Our target is an elicitin from Peronospora, with this sequence: MNTYFTFAVAALSIISSVYAEKTYNQMDCMPEETQKSYLLLSPMLSDVNLDTCSKKTNFNLMSSTSLPSEKKTKEMCAAKECVMLIDKIKALGPVDCKVLIPTSNLKVNILEMTSTFDSKCKTNDHFGVHAYEG

Our starting binder is a nanobody: QVQLQESGGGLVQAGGSLRLSCAASGSDLSDSIMGWYRQAPGKQRELVAVILGGNTYYADSVKGRFTISRDNAKNTVYLQMDSLRPEDTAVYYCNAIVLRGPIRQYWGQGTQVTVSS

Predicted structure:
């Protein structure tokens, strides 16, 4: 009897962890993580979408001192160059910690910013369901 | 530790050119982020250009006129400034971000660039 109950409890625990809300590390990056972030993201410095997204929306990760507002995020969603830029950054595999952007002094978890961007573009703010379901 | 020394500033007529140099000592900076910033009187310091590896970035106000480059053998970064305008008048600062070990940032003393009409 206890053997079947034990397996059922273990199975429910595994299922619960699969559905757990996605969380992002809110601590500052360690020096090694910061170095990795700068080296991995360095090709984006010369990406034309960085410039074009900035011109269309006035948001530029290299110079902005804050994350985009909800309104600015919606503008970025409508600019294909911003969407392409976010997708390229996401594909590079950013680290999960807050990196200091040295040109603006913004601290940002780039993995969180890029991973949550699509859901912010798709979510109806009035009645939206959180987009962390598998 | 790391010392950055700018040179090549001065007075130049509008439309002219200058080349700034930033010689680094105390560490090999070939794997570092190197950059140029400027500060005009009464304004905040602003990014001009940055280089990491073979990748470069420029402020909109200088694109097509300024070129950042580096010579790793001389541990030196350059800013070639062409088609200079009076609004380019500022103190220009070299910046280095060392990525090995603890992340450390260094600044030069600055060099004055004055562009006359």
């Amino acid at each position: 009897m206890n053997t079947y109950f034990t397996f059922a409890v273990a199975a429910l625990s595994i299922i619960s962890s699969v559905y757990a809300e996605k969380t992002y590390n809110q601590m500052d990056c360690m020096p090694e993580e910061t170095q990795k972030s700068y080296l991995l993201l360095s090709p984006m410095l010369s990406d034309v979408n960085l410039d074009t997204c900035s011109k269309k929306t006035n948001f530029n990760l290299m110079s902005s001192t804050s994350l985009p507002s909800e309104k600015k995020t919606k503008e970025m969603c409508a600019a294909k160059e911003c969407v392409m830029l976010i997708d390229k950054i996401k594909a590079l595999g950013p680290v999960d910690c807050k990196v200091l952007i040295p040109t603006s002094n913004l601290k940002v978890n780039i993995l969180e910013m890029t991973s949550t961007f699509d859901s912010k573009c798709k979510t109806n703010d009035h009645f939206g369901v959180h987009a962390y379901e598998g | 530790q790391v010392q950055l020394q700018e040179s090549g500033g001065g007075l130049v007529q509008a439309g002219g050119s200058l080349r700034l140099s930033c010689a680094a000592s105390g560490s090999d900076l070939s794997d570092s982020i190197m950059g140029w910033y400027r500060q005009a009187p009464g304004k905040q310091r602003e990014l001009v250009a940055v280089i990491l590896g073979g990748n470069t970035y420029y402020a909109d106000s200088v694109k097509g006129r300024f070129t950042i480059s580096r010579d790793n053998a001389k541990n030196t970064v350059y800013l070639q400034m062409d088609s200079l305008r009076p609004e380019d008048t500022a103190v220009y600062y070299c910046n280095a971000i060392v990525l090995r070990g603890p992340i450390r940032q260094y600044w030069g003393q600055g060099t004055q660039v004055t562009v006359s009409s």

We number residues sequentially along each chain, without an antibody numbering scheme. The site on the target is mostly helical, running from Pro31 to Ser54, with loops adding Asn60, Met62, Pro102 and Thr103. Every structure and binding effect here is inferred by computation, and none has been measured. At the outset, the nanobody has no reliably predicted position on the target.

## Candidate 1

With Ile97Val, in the binder's CDR3, predicted affinity is retained from the running best. The side chain loses one carbon, and neither version docks convincingly, so we have no contacts to compare. The starting design stays.

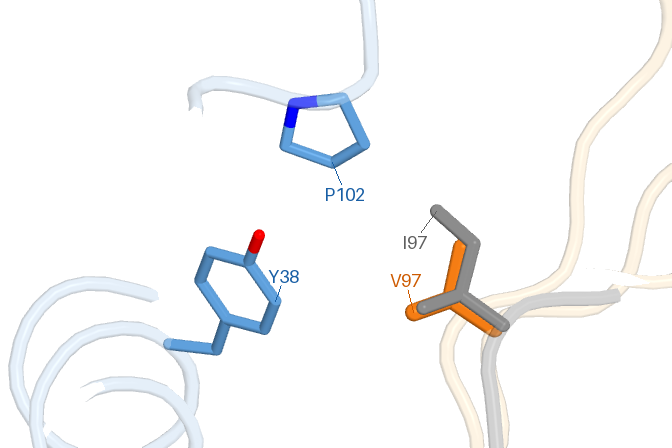
Ile97Val is shown with the old side chain in gray, the new one in orange, and target Tyr38 and Pro102 in blue. Throughout, dashed lines are the polar contacts of just the one model drawn; the text follows the consensus of the predictions, so the two can differ.

## Candidate 2

The expected effect of Leu52Tyr + Gly53Asn on affinity is strongly beneficial. A defined pose appears, with these CDR2 residues against a target helix. Tyr52 packs against target Tyr38, Leu39 and Ser42, while Asn53 hydrogen-bonds to that same serine. A broad ring beside a polar amide plausibly suits this partly greasy, partly polar surface, although we cannot divide the credit. Both mutations carry forward.

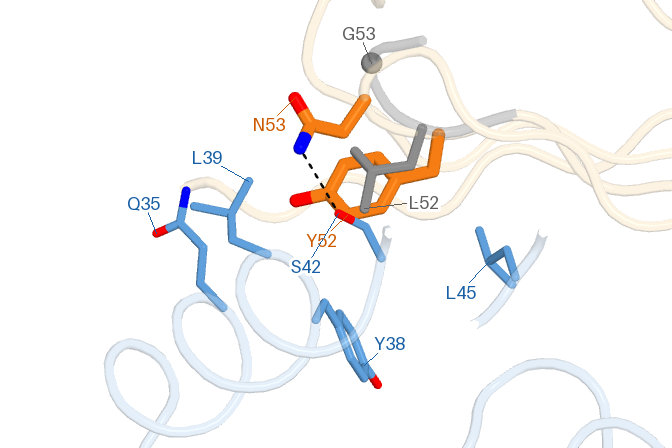
Leu52Tyr + Gly53Asn is shown with target Gln35, Tyr38, Leu39, Ser42 and Leu45.

## Candidate 3

Gly54Ser likely makes a much poorer binder than the running best. Neither residue makes lasting contact with the target, but neighboring Asn53 loses its hydrogen bond to target Ser42. Glycine allows backbone angles that other residues resist, so it may help CDR2 aim that asparagine.

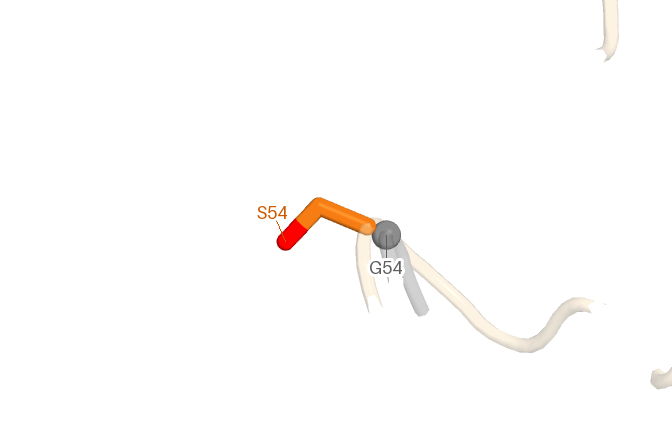
Gly54Ser is shown with no target residue near enough to draw.

## Candidate 4

Predicted affinity for Tyr57Phe + Ile103Gly goes down sharply. In the running best, CDR2's Tyr57 lies against target Leu45, Leu50 and Met62 and hydrogen-bonds to target Asn60, while CDR3's Ile103 rests on target Thr34. Removing both the tyrosine hydroxyl and the isoleucine side chain leaves no reliable pose, and either loss could be responsible.

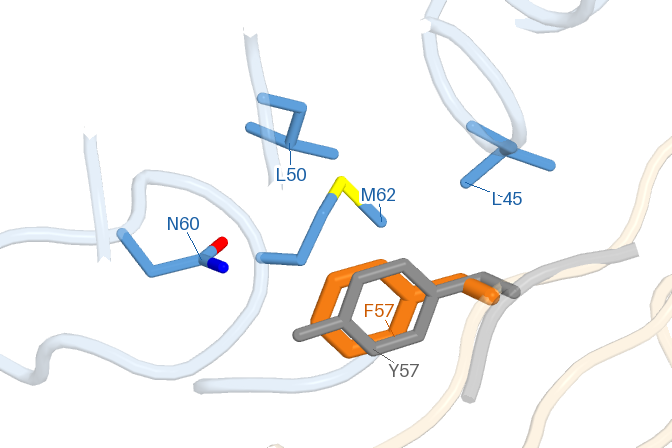
Tyr57Phe is shown with target Leu45, Leu50, Asn60 and Met62.

## Candidate 5

With Tyr57Ser + Ile103Leu, modelled affinity is diminished versus the running best. Of the tyrosine's partners, the small serine keeps only target Leu45, and Leu103 meets target Tyr38 instead of Thr34. Binder Val50 gains contact with target Thr103, and binder Thr56 gains a backbone hydrogen bond to target Ser46, but these apparently fail to compensate.

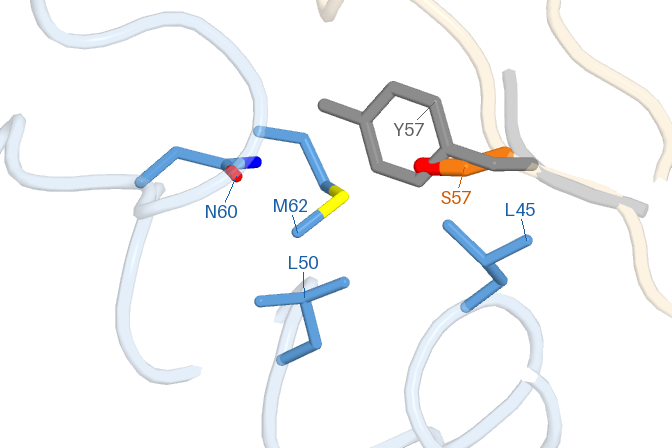
Tyr57Ser is shown with target Leu45, Leu50, Asn60 and Met62.

## Candidate 6

The computed effect of Asn53Pro + Tyr57His on affinity is strongly detrimental. The binder can no longer be placed with confidence. Proline lacks the amide that could bond to target Ser42, and histidine offers a smaller, more polar ring to target Leu45, Leu50 and Met62. Both changes may contribute.

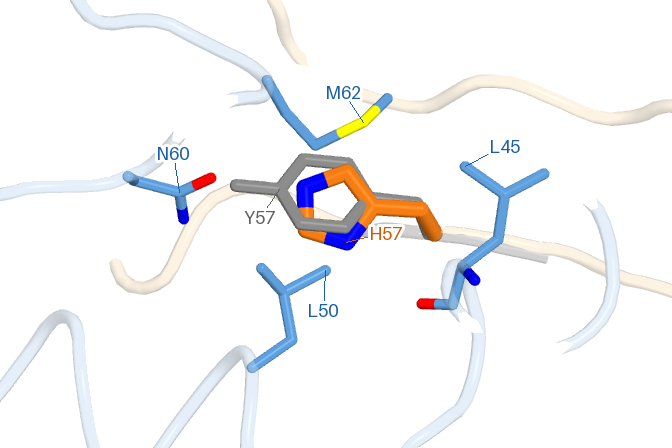
Tyr57His is laid onto the earlier design's pose, beside target Leu45, Leu50, Asn60 and Met62.

## Candidate 7

Tyr57Val is predicted to make a far poorer binder than the running best. Here position 57 changes alone, and that is enough to lose the defined pose. Valine is hydrophobic but short, and its side chain cannot hydrogen-bond to target Asn60. We can infer that greasiness alone does not satisfy this patch.

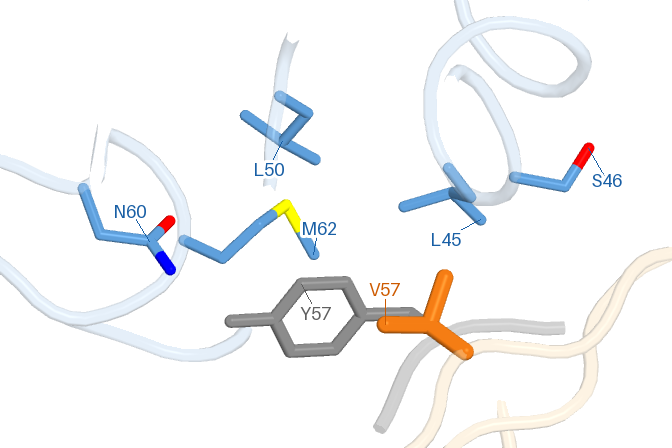
Tyr57Val is shown with target Leu45, Ser46, Leu50, Asn60 and Met62.

## Candidate 8

Predicted affinity for the Gly101Phe variant goes down. This CDR3 glycine only grazes target Pro31, whereas phenylalanine packs against it, and binder Leu99 gains a backbone hydrogen bond to target Gln35. Those gains do not explain the decline. Perhaps the loop pays a price for giving up glycine's flexibility.

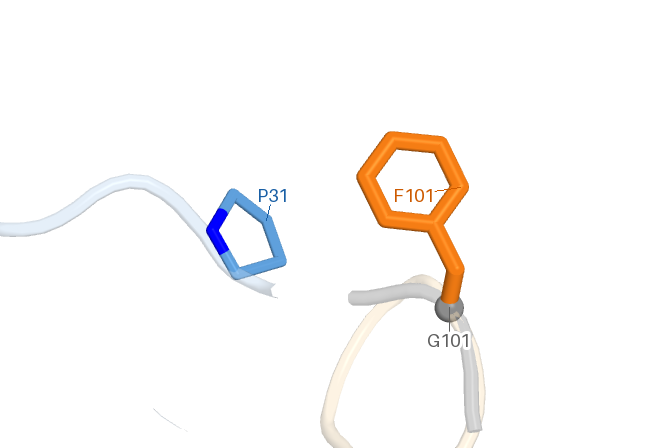
Gly101Phe is shown with target Pro31.

## Candidate 9

With Tyr52Val + Asn53Lys, expected affinity is greatly diminished. Val52 touches target Ser42 and Leu45, but loses the tyrosine's contacts with target Tyr38 and Leu39. Lys53 merely brushes that Leu39 and gives up the hydrogen bond to Ser42. Lost packing and lost polar pairing may both matter.

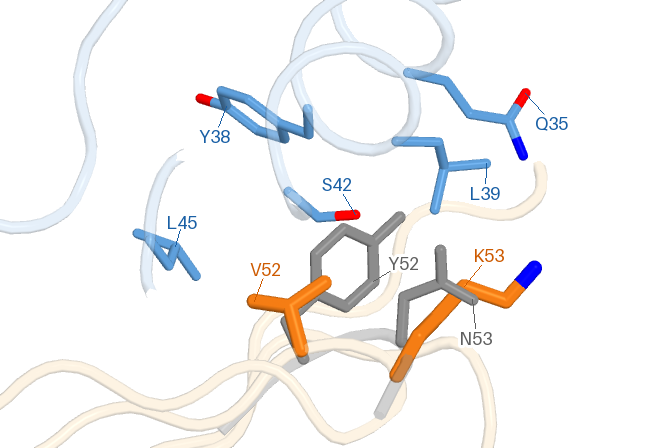
Tyr52Val + Asn53Lys is shown with target Gln35, Tyr38, Leu39, Ser42 and Leu45.

## Candidate 10

The predicted effect of Gly101Arg on affinity is severely detrimental. A long, charged side chain replaces the glycine beside target Pro31, and no dependable pose remains. Since phenylalanine also fares poorly, the trouble may be the loss of glycine as much as the added charge.

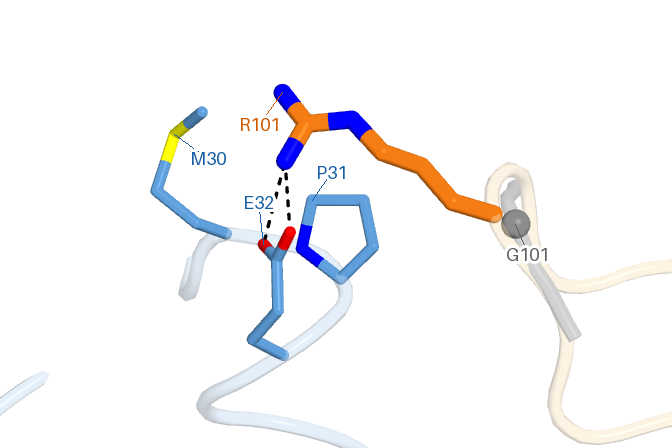
Gly101Arg is shown with target Met30, Pro31 and Glu32.

## Candidate 11

Tyr52Asn is expected to make a much poorer binder than the running best. Without the ring that meets target Tyr38, Leu39 and Ser42, the binder's placement becomes uncertain. A small polar amide probably cannot cover that surface, and this single mutation suggests that Tyr52 matters in itself.

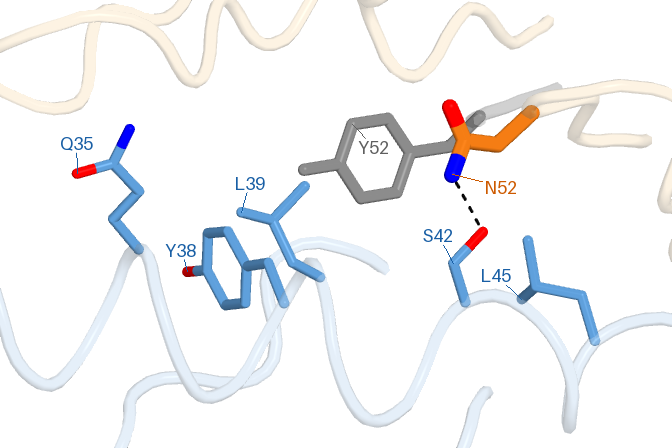
Tyr52Asn is shown with target Gln35, Tyr38, Leu39, Ser42 and Leu45.

## Candidate 12

Predicted affinity for the Tyr58Ser variant goes up. Neither residue at this CDR2 position consistently touches the target, but binder Asn53 now also packs against target Leu39. The benefit looks indirect, perhaps because removing a bulky ring lets the loop settle differently. Ser58 joins the running best.

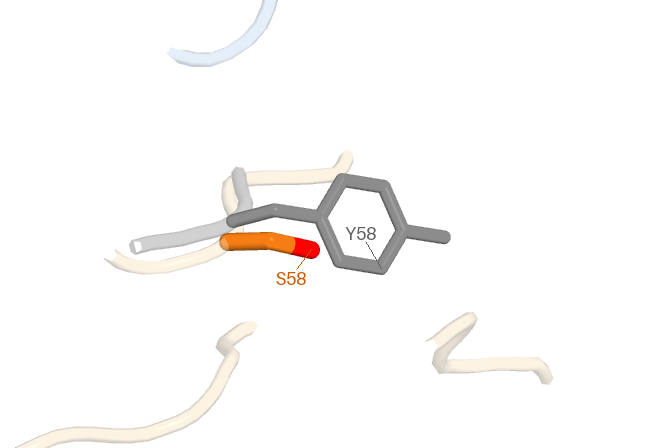
Tyr58Ser is shown with no target residue near enough to draw.

## Candidate 13

With Tyr52Ser, computed affinity is greatly diminished versus the running best. Ser52 hydrogen-bonds to target Ser42, including through the backbone, but the ring's packing is gone, and binder Asn53 loses its hold on target Leu39 and Ser42. Elsewhere, binder Val50 and Ile103 gain contacts with target Leu45 and Gln35 respectively, and binder Asn55 bonds to target Ser42. New hydrogen bonds seem a poor substitute for the aromatic fit.

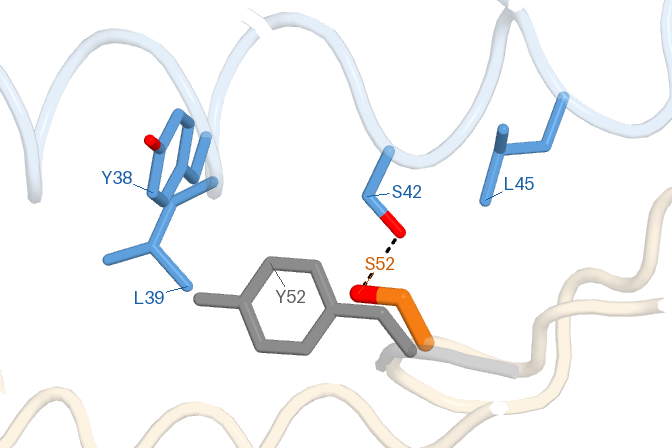
Tyr52Ser is shown with target Tyr38, Leu39, Ser42 and Leu45.

## Candidate 14

The modelled effect of Leu99Arg on affinity is strongly detrimental. In CDR3, both side chains lie against target Gln35 and Tyr38, while over in CDR2, Asn53 loses contact with target Leu39. So small a change hardly explains the drop. One possibility is that arginine brings a charge into the interface without a partner.

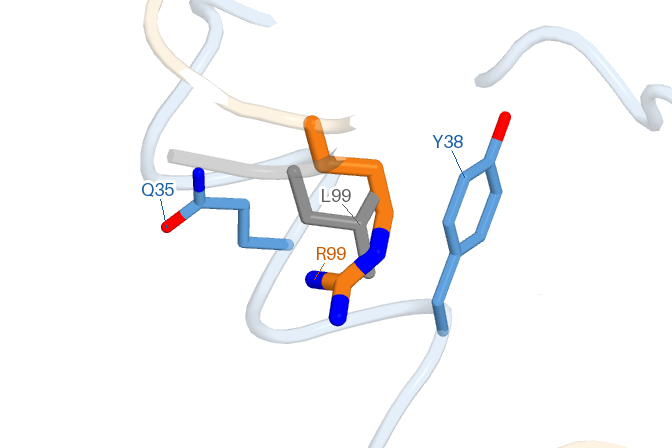
Leu99Arg is shown with target Gln35 and Tyr38.

## Candidate 15

Tyr52Leu + Gly54Ser is predicted to make a poorer binder than the running best. Leu52 keeps target Leu39 and Ser42 but misses Tyr38, and Ser54, like the glycine, has no stable partner. Binder Asn53 loses its contacts with target Leu39 and Ser42, and binder Asn55 loses its hydrogen bond to target Ser46. Both candidates carrying Ser54 thus lose the Asn53 hydrogen bond, which supports a role for glycine in shaping the loop.

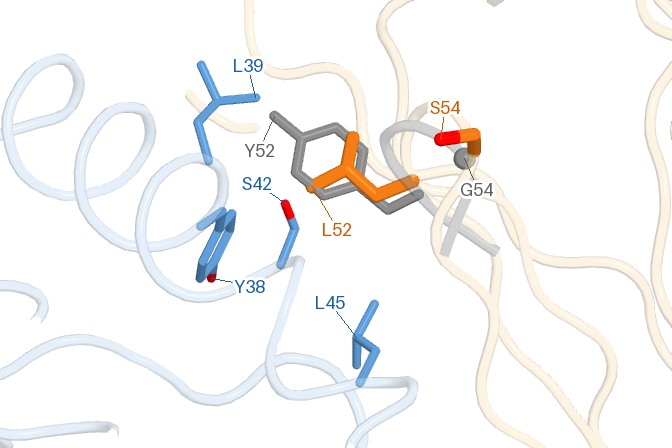
Tyr52Leu + Gly54Ser is shown with target Tyr38, Leu39, Ser42 and Leu45.

## Candidate 16

Predicted affinity for the Arg104Pro variant goes up. This CDR3 position has no persistent target contact before or after. Binder Ile103 takes over from Leu99 against target Gln35, and binder Asn53 leaves target Leu39, so that contact appears dispensable. Proline may stiffen the loop in a useful shape, although the contacts alone do not settle why it helps. We carry Pro104 forward.

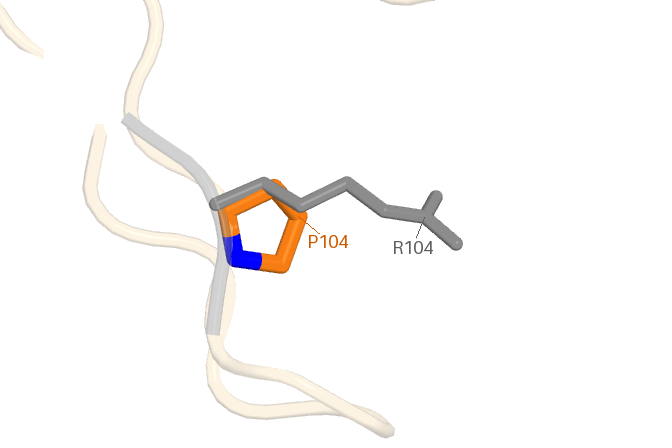
Arg104Pro is shown with no target residue near enough to draw.

## Candidate 17

With Gly101Ser, predicted affinity is greatly diminished. In the running best, Gly101 now makes a backbone hydrogen bond to target Gln35. Serine loses that bond and sits against target Pro31 instead. Small, aromatic and charged replacements all fare worse, which suggests that CDR3 needs glycine's backbone freedom here.

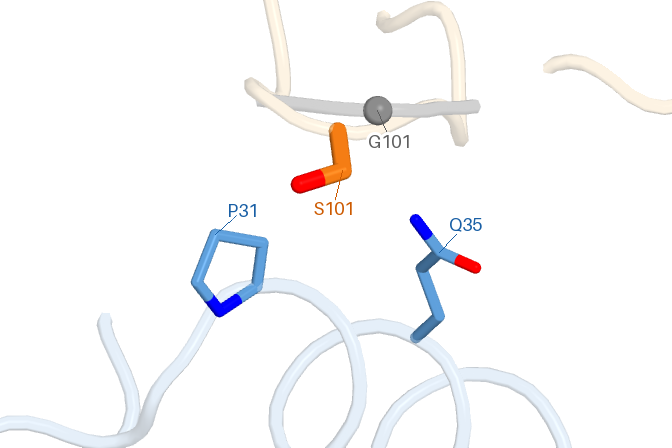
Gly101Ser is shown with target Pro31 and Gln35.

## What this target wants

The best design overall carries Leu52Tyr + Gly53Asn + Tyr58Ser + Arg104Pro. It has a confidently modelled interface and is predicted to bind far better than the start.

Here is its sequence: QVQLQESGGGLVQAGGSLRLSCAASGSDLSDSIMGWYRQAPGKQRELVAVIYNGNTYSADSVKGRFTISRDNAKNTVYLQMDSLRPEDTAVYYCNAIVLRGPIPQYWGQGTQVTVSS

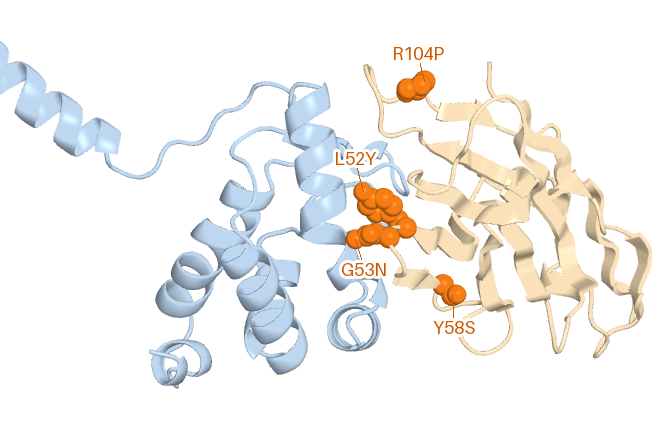
The whole final complex is shown with the target in pale blue, the binder in pale orange, and side chains that differ from the start as orange spheres.

The predictions favor a CDR2 built around two tyrosines. Tyr52 covers target Tyr38, Leu39 and Ser42, while Tyr57 spans target Leu45, Leu50 and Met62 and hydrogen-bonds to target Asn60. Between them, neutral amides meet the target's serines: Asn53 bonds to Ser42, and Asn55 to Ser46 and the Ser42 backbone.

In CDR3, they favor hydrophobic side chains, with Leu99 against target Tyr38 and Ile103 against target Pro31, Thr34 and Gln35. They also favor binder Gly54, Gly101, Ser58 and Pro104, probably for their influence on loop shape.

Other modelled contacts complete the interface, though their importance is not established. Binder Ile33 meets target Tyr38, binder Leu47 and Val50 meet target Thr103, and binder Ile97 meets target Pro102. In the framework, Lys63 forms a salt bridge with target Asp51, while Asp60 bonds to target Ser54 despite lying near that same negative charge.

The predictions argue against shrinking either interface tyrosine, replacing either of those glycines, or putting arginine at binder position 99. They favor keeping the aromatic packing and its neighboring hydrogen bonds together, even when a substitution offers new contacts elsewhere.